# Reshaping a minibinder against PqqD

The starting design is an 85-residue minibinder that lays its first strand alongside a strand of its target, coenzyme PQQ synthesis protein D (PqqD). The structures and binding outcomes described here all come from computation, with no experimental measurement behind them.

Target sequence: MSKTRPLIDDKKAKIGKSSLFKKTDEGLFVVNLKTGLYYTINGSGEHIWLAIKKGKKPRQIVKDLAKRFRIKIEKAEREVVSYLEKLEKEKLIIRCR

Starting binder: ERFVFRASDPFNGRAGGDSDEAYLATITAGDETFEYVFIAPTERPARIQAEILADAIERRARARGKKVKIRIRLEPYEYTEEDLQ

Here is the predicted structure of the unmutated complex.
């Protein structure tokens, strides 16, 4: 039987100091000053990014995402886990330990 | 020498376009001038990114006690392999 609670590291993430962004009608434009790369983030990614900016912990982000997009909690957990890993790989966020 | 900014889309699996255009942003902050090259398909994403950088420049000046006037000039740019090195 699967556990009912998410298997997620609930330590808070932070937007990196080199990660600049601007919200627009089309989503977020993000610039990484360290790498010289820029990104367009929208949909659930935009929601996750803004939740990180507000200091929400990953489990709260999962709950908020599931409610906002009307998806199952397990699916929201997978999306949040995957997205946080990608953001960290791109050096856009810092994961607390 | 100029910083070159280019698109990355690891979340959708796309890289920068085959025929992407480039834009030179010249940001003037008081006596200082900053030049950035943005590889972007159109002027709008380049302008948004230039605005992001201009805001950061203004905030840095304000943190040092200076109130500077920011101006952004954005123009099409023919980048070369030298710009990528």
């Amino acid at each position: 039987m699967s556990k009912t609670r998410p298997l997620i590291d609930d330590k808070k993430a932070k937007i990196g100091k080199s990660s600049l962004f601007k919200k627009t009608d089309e989503g977020l434009f993000v610039v990484n000053l360290k790498t010289g790369l820029y990104y367009t983030i929208n949909g659930s990614g935009e929601h996750i990014w803004l939740a990180i900016k507000k200091g929400k912990k990953p489990r709260q982000i999962v709950k908020d995402l599931a409610k906002r997009f009307r998806i199952k909690i397990e699916k929201a957990e997978r999306e949040v886990v995957s997205y946080l890993e990608k953001l960290e790989k791109e050096k856009l966020i810092i994961r607390c330990r | 020498e100029r910083f070159v900014f280019r698109a990355s889309d690891p979340f959708n699996g796309r890289a920068g376009g085959d025929s992407d255009e480039a834009y030179l942003a010249t940001i003037t902050a008081g006596d200082e001038t900053f030049e950035y090259v943005f590889i972007a398909p159109t002027e709008r994403p380049a302008r948004i990114q230039a605005e992001i950088l201009a805001d950061a420049i203004e905030r840095r000046a304000r943190a040092r006690g200076k109130k500077v006037k920011i101006r952004i000039r954005l123009e099409p740019y023919e980048y070369t392999e030298e710009d990528l090195q």

Binder residues R6 and S8 pair with the target's backbone at G36 and Y38, while the binder's F11 reaches from a loop toward a target helix. The binder's first helix sets P45, I48, Q49 and I52 against the target's sheet around F29 and V31. This design is our first baseline.

## F11M

Can methionine stand in for the binder's loop phenylalanine? The mutant is predicted to bind more weakly. F11 nestles among target residues Y39, I41, Y83, K86 and L87, whereas the mutant cannot be placed reliably. A flexible chain may fill this site less well than a flat ring.

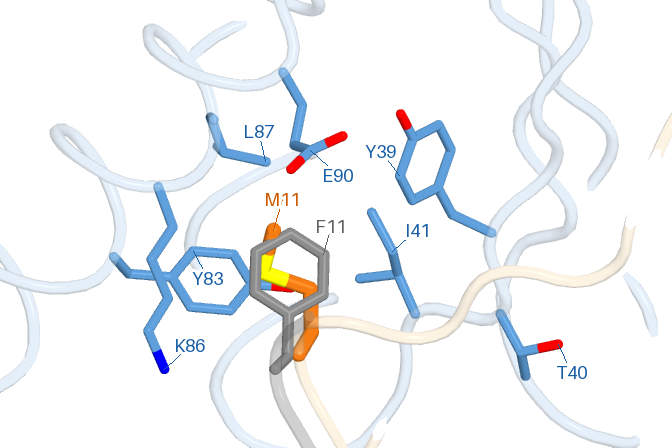
F11M near target Y39, Y83 and L87, with the old side chain gray, the new one orange and target residues blue. Each close-up shows one of several predicted models, with close polar atoms joined by dashes; the text follows the consensus of the predictions, so the two can differ.

## I48N

What does asparagine do in the binder's first helix? Predicted binding becomes far weaker. I48 rests on target T24 and F29, and with asparagine no dependable pose emerges. A polar amide is probably a poor cover for that aromatic ring.

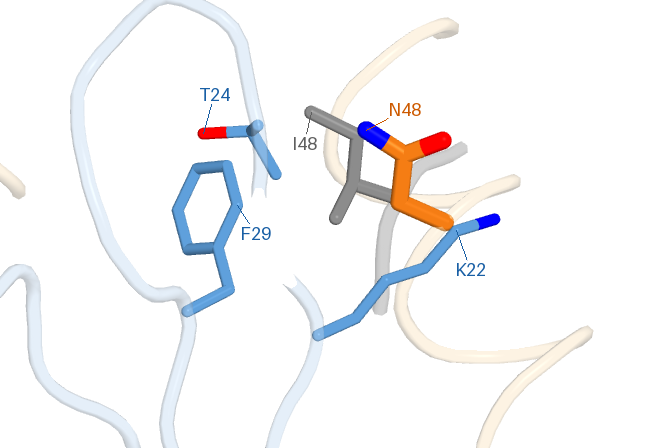
I48N beside target K22, T24 and F29.

## S8G+F11N+R44P

How do two loop mutations fare alongside a proline in the helix? This mutant is predicted to bind far more weakly, and its placement is uncertain. In the baseline, S8 pairs with target Y38, F11 supplies hydrophobic packing and R44 forms a salt bridge with target E26. Added flexibility, the missing ring or a disturbed helix could each contribute.

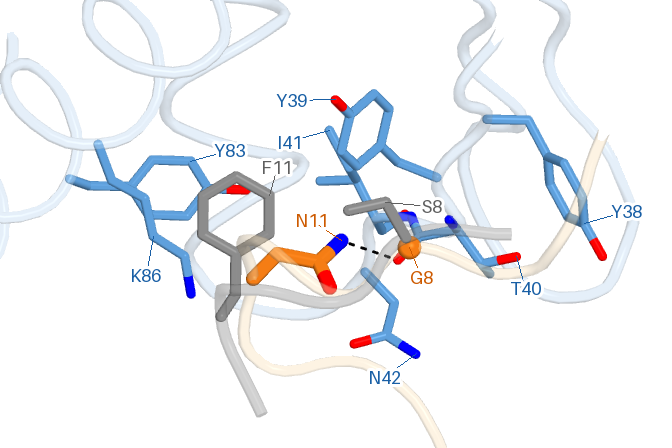
F11N and S8G near target Y38, Y39 and Y83.

## F3M+P10E+G17E

What if the binder's loops gain a methionine and two glutamates? The mutant is predicted to bind more tightly and becomes the baseline. M3 reaches target L33, where F3 has no lasting contact. E10 trades proline's packing on target Y39 and E90 for a salt bridge with K89, despite the like charge of E90 nearby. Position 17 has no steady partner either way. No single mutation can claim the gain.

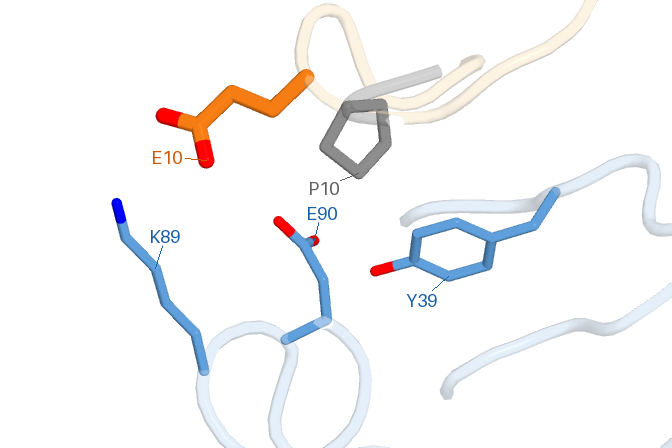
P10E with target Y39, K89 and E90.

## R6A+R44L+A56M

Suppose two arginines turn nonpolar and a helix alanine grows: what follows? Binding is predicted to be far weaker, with no trustworthy pose. In the baseline, R6 pairs with target G36 and Y38, R44 bridges to E26, and A56 grazes L20. Leucine cannot keep the salt bridge and methionine might crowd L20, but the causes cannot be separated.

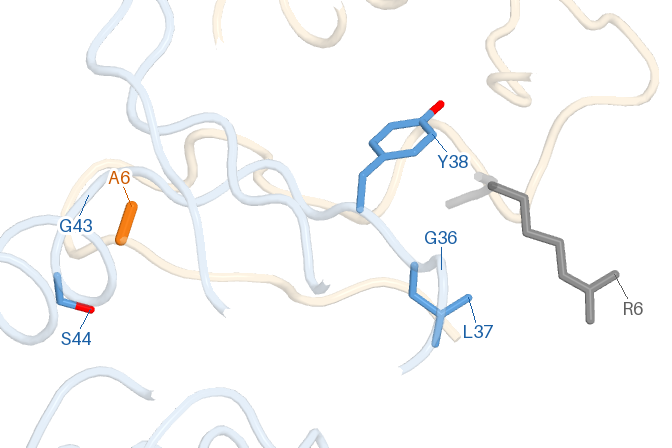
R6A, laid onto the earlier design's pose, near target G36, L37 and Y38.

## S8A

What comes of removing the hydroxyl at binder position 8? The mutant is predicted to bind more tightly, and we carry it forward. Alanine keeps the packing against target L37 and Y39 and the backbone bond to Y38, while serine's hydrogen bond to E90 disappears. These contacts do not explain the gain.

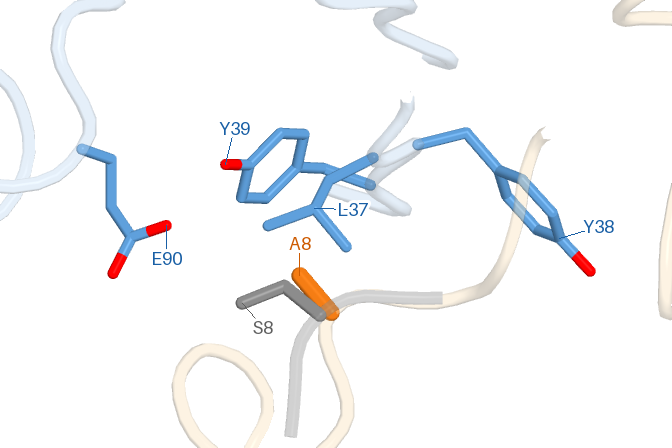
S8A among target L37, Y38, Y39 and E90.

## R44S+Q49R+I52L

How does the binder's helix take three mutations at once? It gives a mutant predicted to bind far more weakly, with no settled pose. Serine cannot replace R44's salt bridge to target E26. Arginine brings charge where Q49 meets target F29, V31 and Y38, and leucine reshapes a side chain spanning L20, F21, K22, F29 and V31. Any of these might spoil the fit.

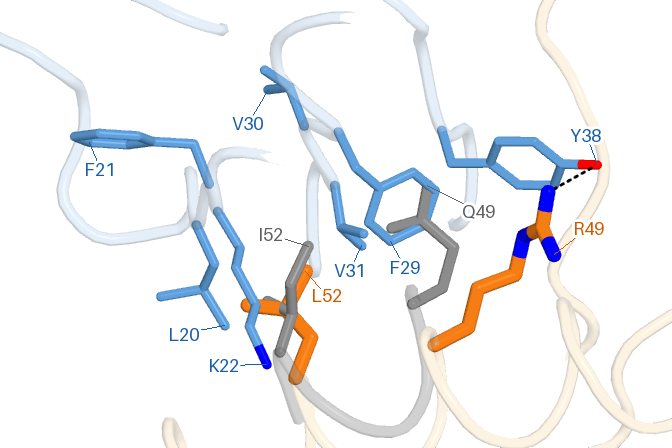
I52L and Q49R facing target L20, F29, V31 and Y38.

## Q49G

And if binder position 49 has no side chain at all? This mutant is predicted to bind far more tightly, making it the new baseline. Glutamine lies against target F29, V31 and Y38, while glycine only brushes F29 and V31. Binder F38 gains packing on target Y38, and binder P45 on F29 and Y38, although F11 loses target I41 and I52 loses V31. Removing bulk plausibly lets the neighbors settle onto the target's rings.

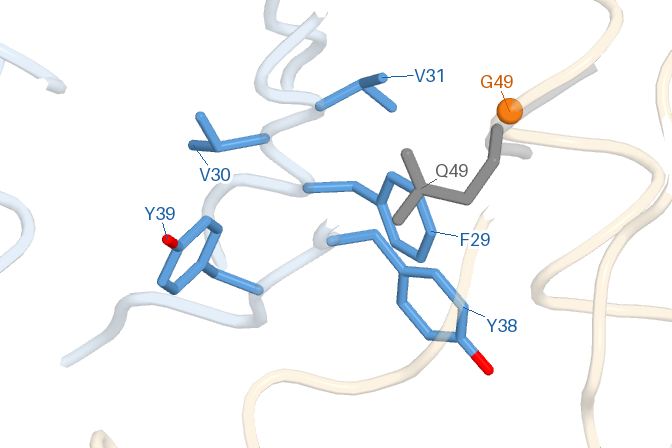
Q49G opposite target F29, V31 and Y38.

## A8S

Does restoring serine matter now? Predicted binding is about the same, so alanine stays. Both residues touch target L37 and Y39 and pair with Y38, and binder E10 gains contact with target E90. In this setting, the shared backbone bond seems to matter more than the hydroxyl.

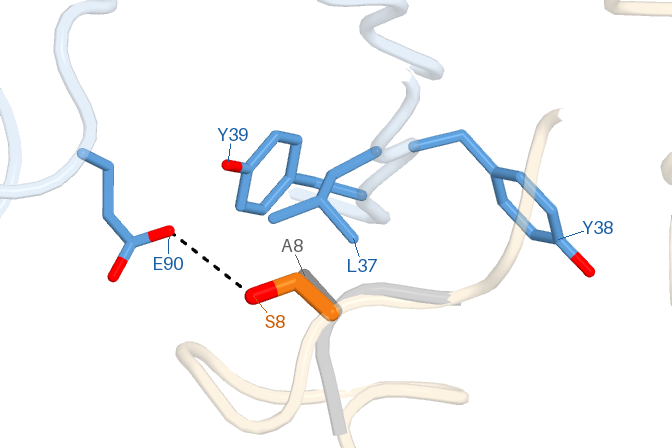
A8S beside target L37, Y38, Y39 and E90.

## M3S

What about serine near the binder's N terminus? Predicted binding is essentially unchanged, and the baseline keeps M3. The contact with target L33 goes, but binder R2 now leans on target T35 and G36, perhaps compensating.

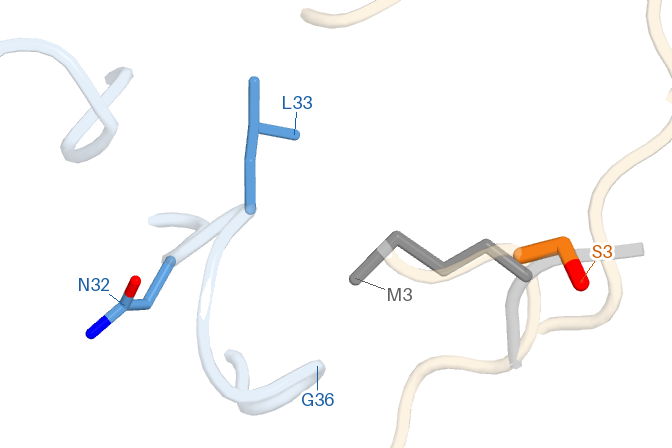
M3S near target N32, L33 and G36.

## A8S+S19D+A40V

What happens when A8S has company? The combination is predicted to bind more weakly. Position 8 keeps its contacts, and position 19 still has no steady partner. V40 presses on target Y38, which alanine only skims, and binder F38 loses that ring while F11 regains target I41. Since A8S alone is neutral, crowding by valine is plausible, though S19D is not excluded.

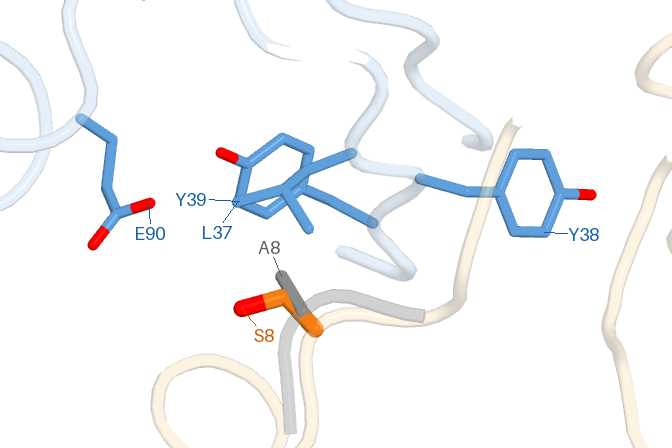
A8S with target L37, Y38, Y39 and E90.

## I52Q

Can glutamine do the job of this helix isoleucine? The prediction is weaker binding. Q52 keeps contact with target F21, K22 and F29 and hydrogen-bonds to the backbone of L20 and F29, while binder A56 takes over the packing on L20. The new bonds may not repay the cost of stripping water from an amide.

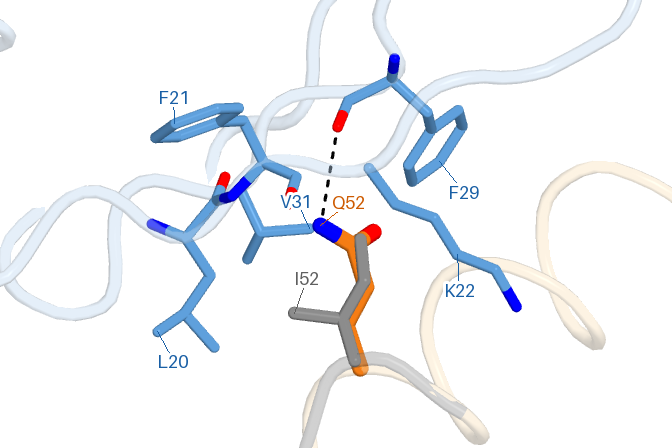
I52Q against target L20, F21, K22 and F29.

## R44A

How much does R44 matter by itself? With alanine, the binder is predicted to bind about as tightly, and the baseline stands. The salt bridge to target E26 vanishes without replacement, suggesting it contributes little here, perhaps because water competes for both charges.

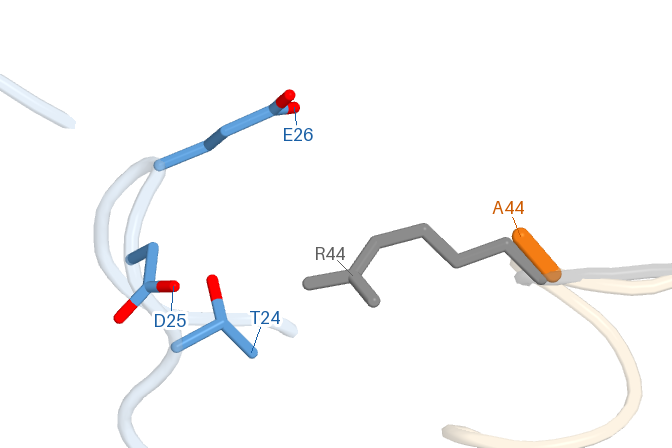
R44A near target T24, D25 and E26.

## A7V+F11Y+R59D

What do a bulkier strand residue, a ring hydroxyl and a charge reversal add up to? The mutant is predicted to bind more weakly. V7 keeps alanine's contact with target Y38, and D59 loses arginine's faint touch on L20. Y11 retains target Y39 and K86 but loses Y83, L87, E90 and the backbone hydrogen bond to K86. That retreat is a likely contributor, though it is not isolated.

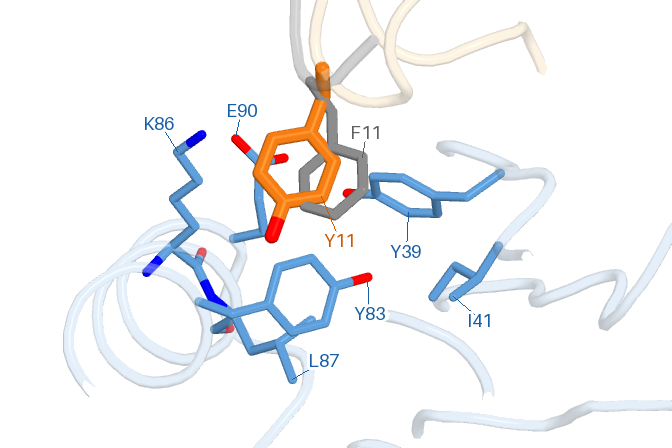
F11Y near target Y39, Y83, K86 and L87.

## P45T

Does the binder's helix need its proline? Predicted binding holds roughly level with threonine, and P45 is retained. Either residue covers target F29 and Y38, so a compact side chain may suffice. Elsewhere, binder I52 regains target V31 as binder F38 loses target Y38.

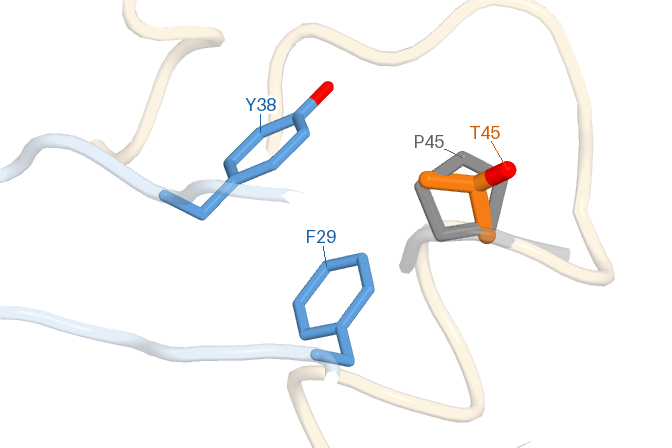
P45T beside target F29 and Y38.

## F5W

What does a larger ring do on the binder's first strand? This mutant is predicted to bind far more weakly. Tryptophan keeps phenylalanine's contacts with target V31, L33 and G36 and adds N32 and L37. Binder M3 loses target L33, while F11 and I52 regain target I41 and V31, respectively. The contacts do not account for so large a drop.

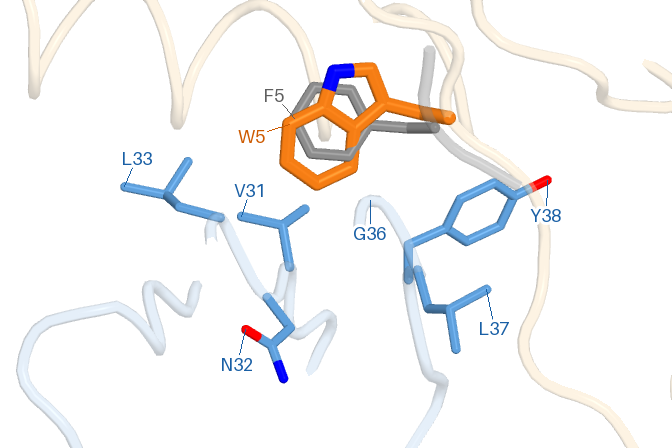
F5W among target V31, N32, L33, G36 and L37.

## A7S+F11Y+A40N

How does the binder respond to three more polar side chains? Far weaker binding is predicted. S7 and N40 meet target Y38 much as the alanines do, but binder P45 loses that ring. Y11 keeps none of phenylalanine's steady contacts with target Y39 or the neighboring helix. Tyrosine again looks ill suited, though its companions may share the blame.

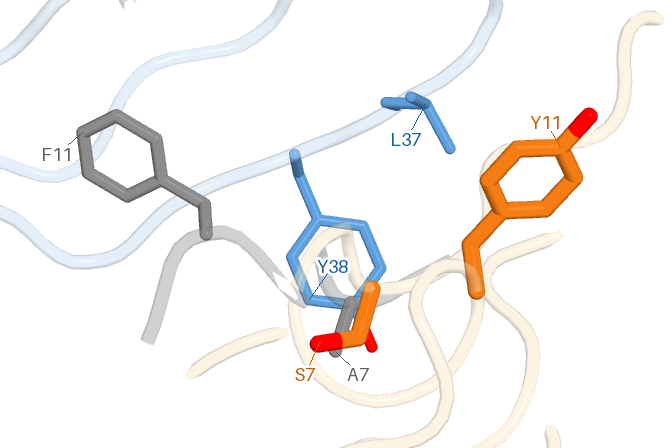
F11Y and A7S with target L37 and Y38, the old binder laid onto the new pose.

## F3M+S8A+P10E+G17E+Q49G

These carried mutations give the best design overall, predicted to bind far more tightly than the start, through a confidently modelled interface.

Final binder: ERMVFRAADEFNGRAGEDSDEAYLATITAGDETFEYVFIAPTERPARIGAEILADAIERRARARGKKVKIRIRLEPYEYTEEDLQ

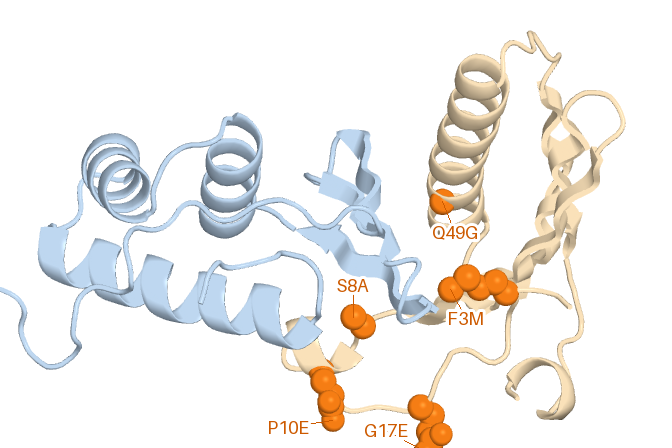
The final complex, with the target pale blue, the binder pale orange and side chains that differ from the start as orange spheres.

The predictions favor a binder whose backbone at positions 6 and 8 pairs with target G36 and Y38, with a small residue at 8. Phenylalanines flank this pairing: F5 on target V31 and L33, and F11 between target Y39 and the helix bearing Y83 and L87. On the binder's helix, they favor hydrophobic I48 and I52 over target F29, a compact residue at 45 and glycine at 49. The side chains of binder M3 and R44 each appear dispensable.

The mutations to avoid are tryptophan at 5, methionine at 11 and polar amides at 48 or 52. Tyrosine or asparagine at 11, larger residues at 40 and arginine at 49 are also suspect, though they appear only in combinations.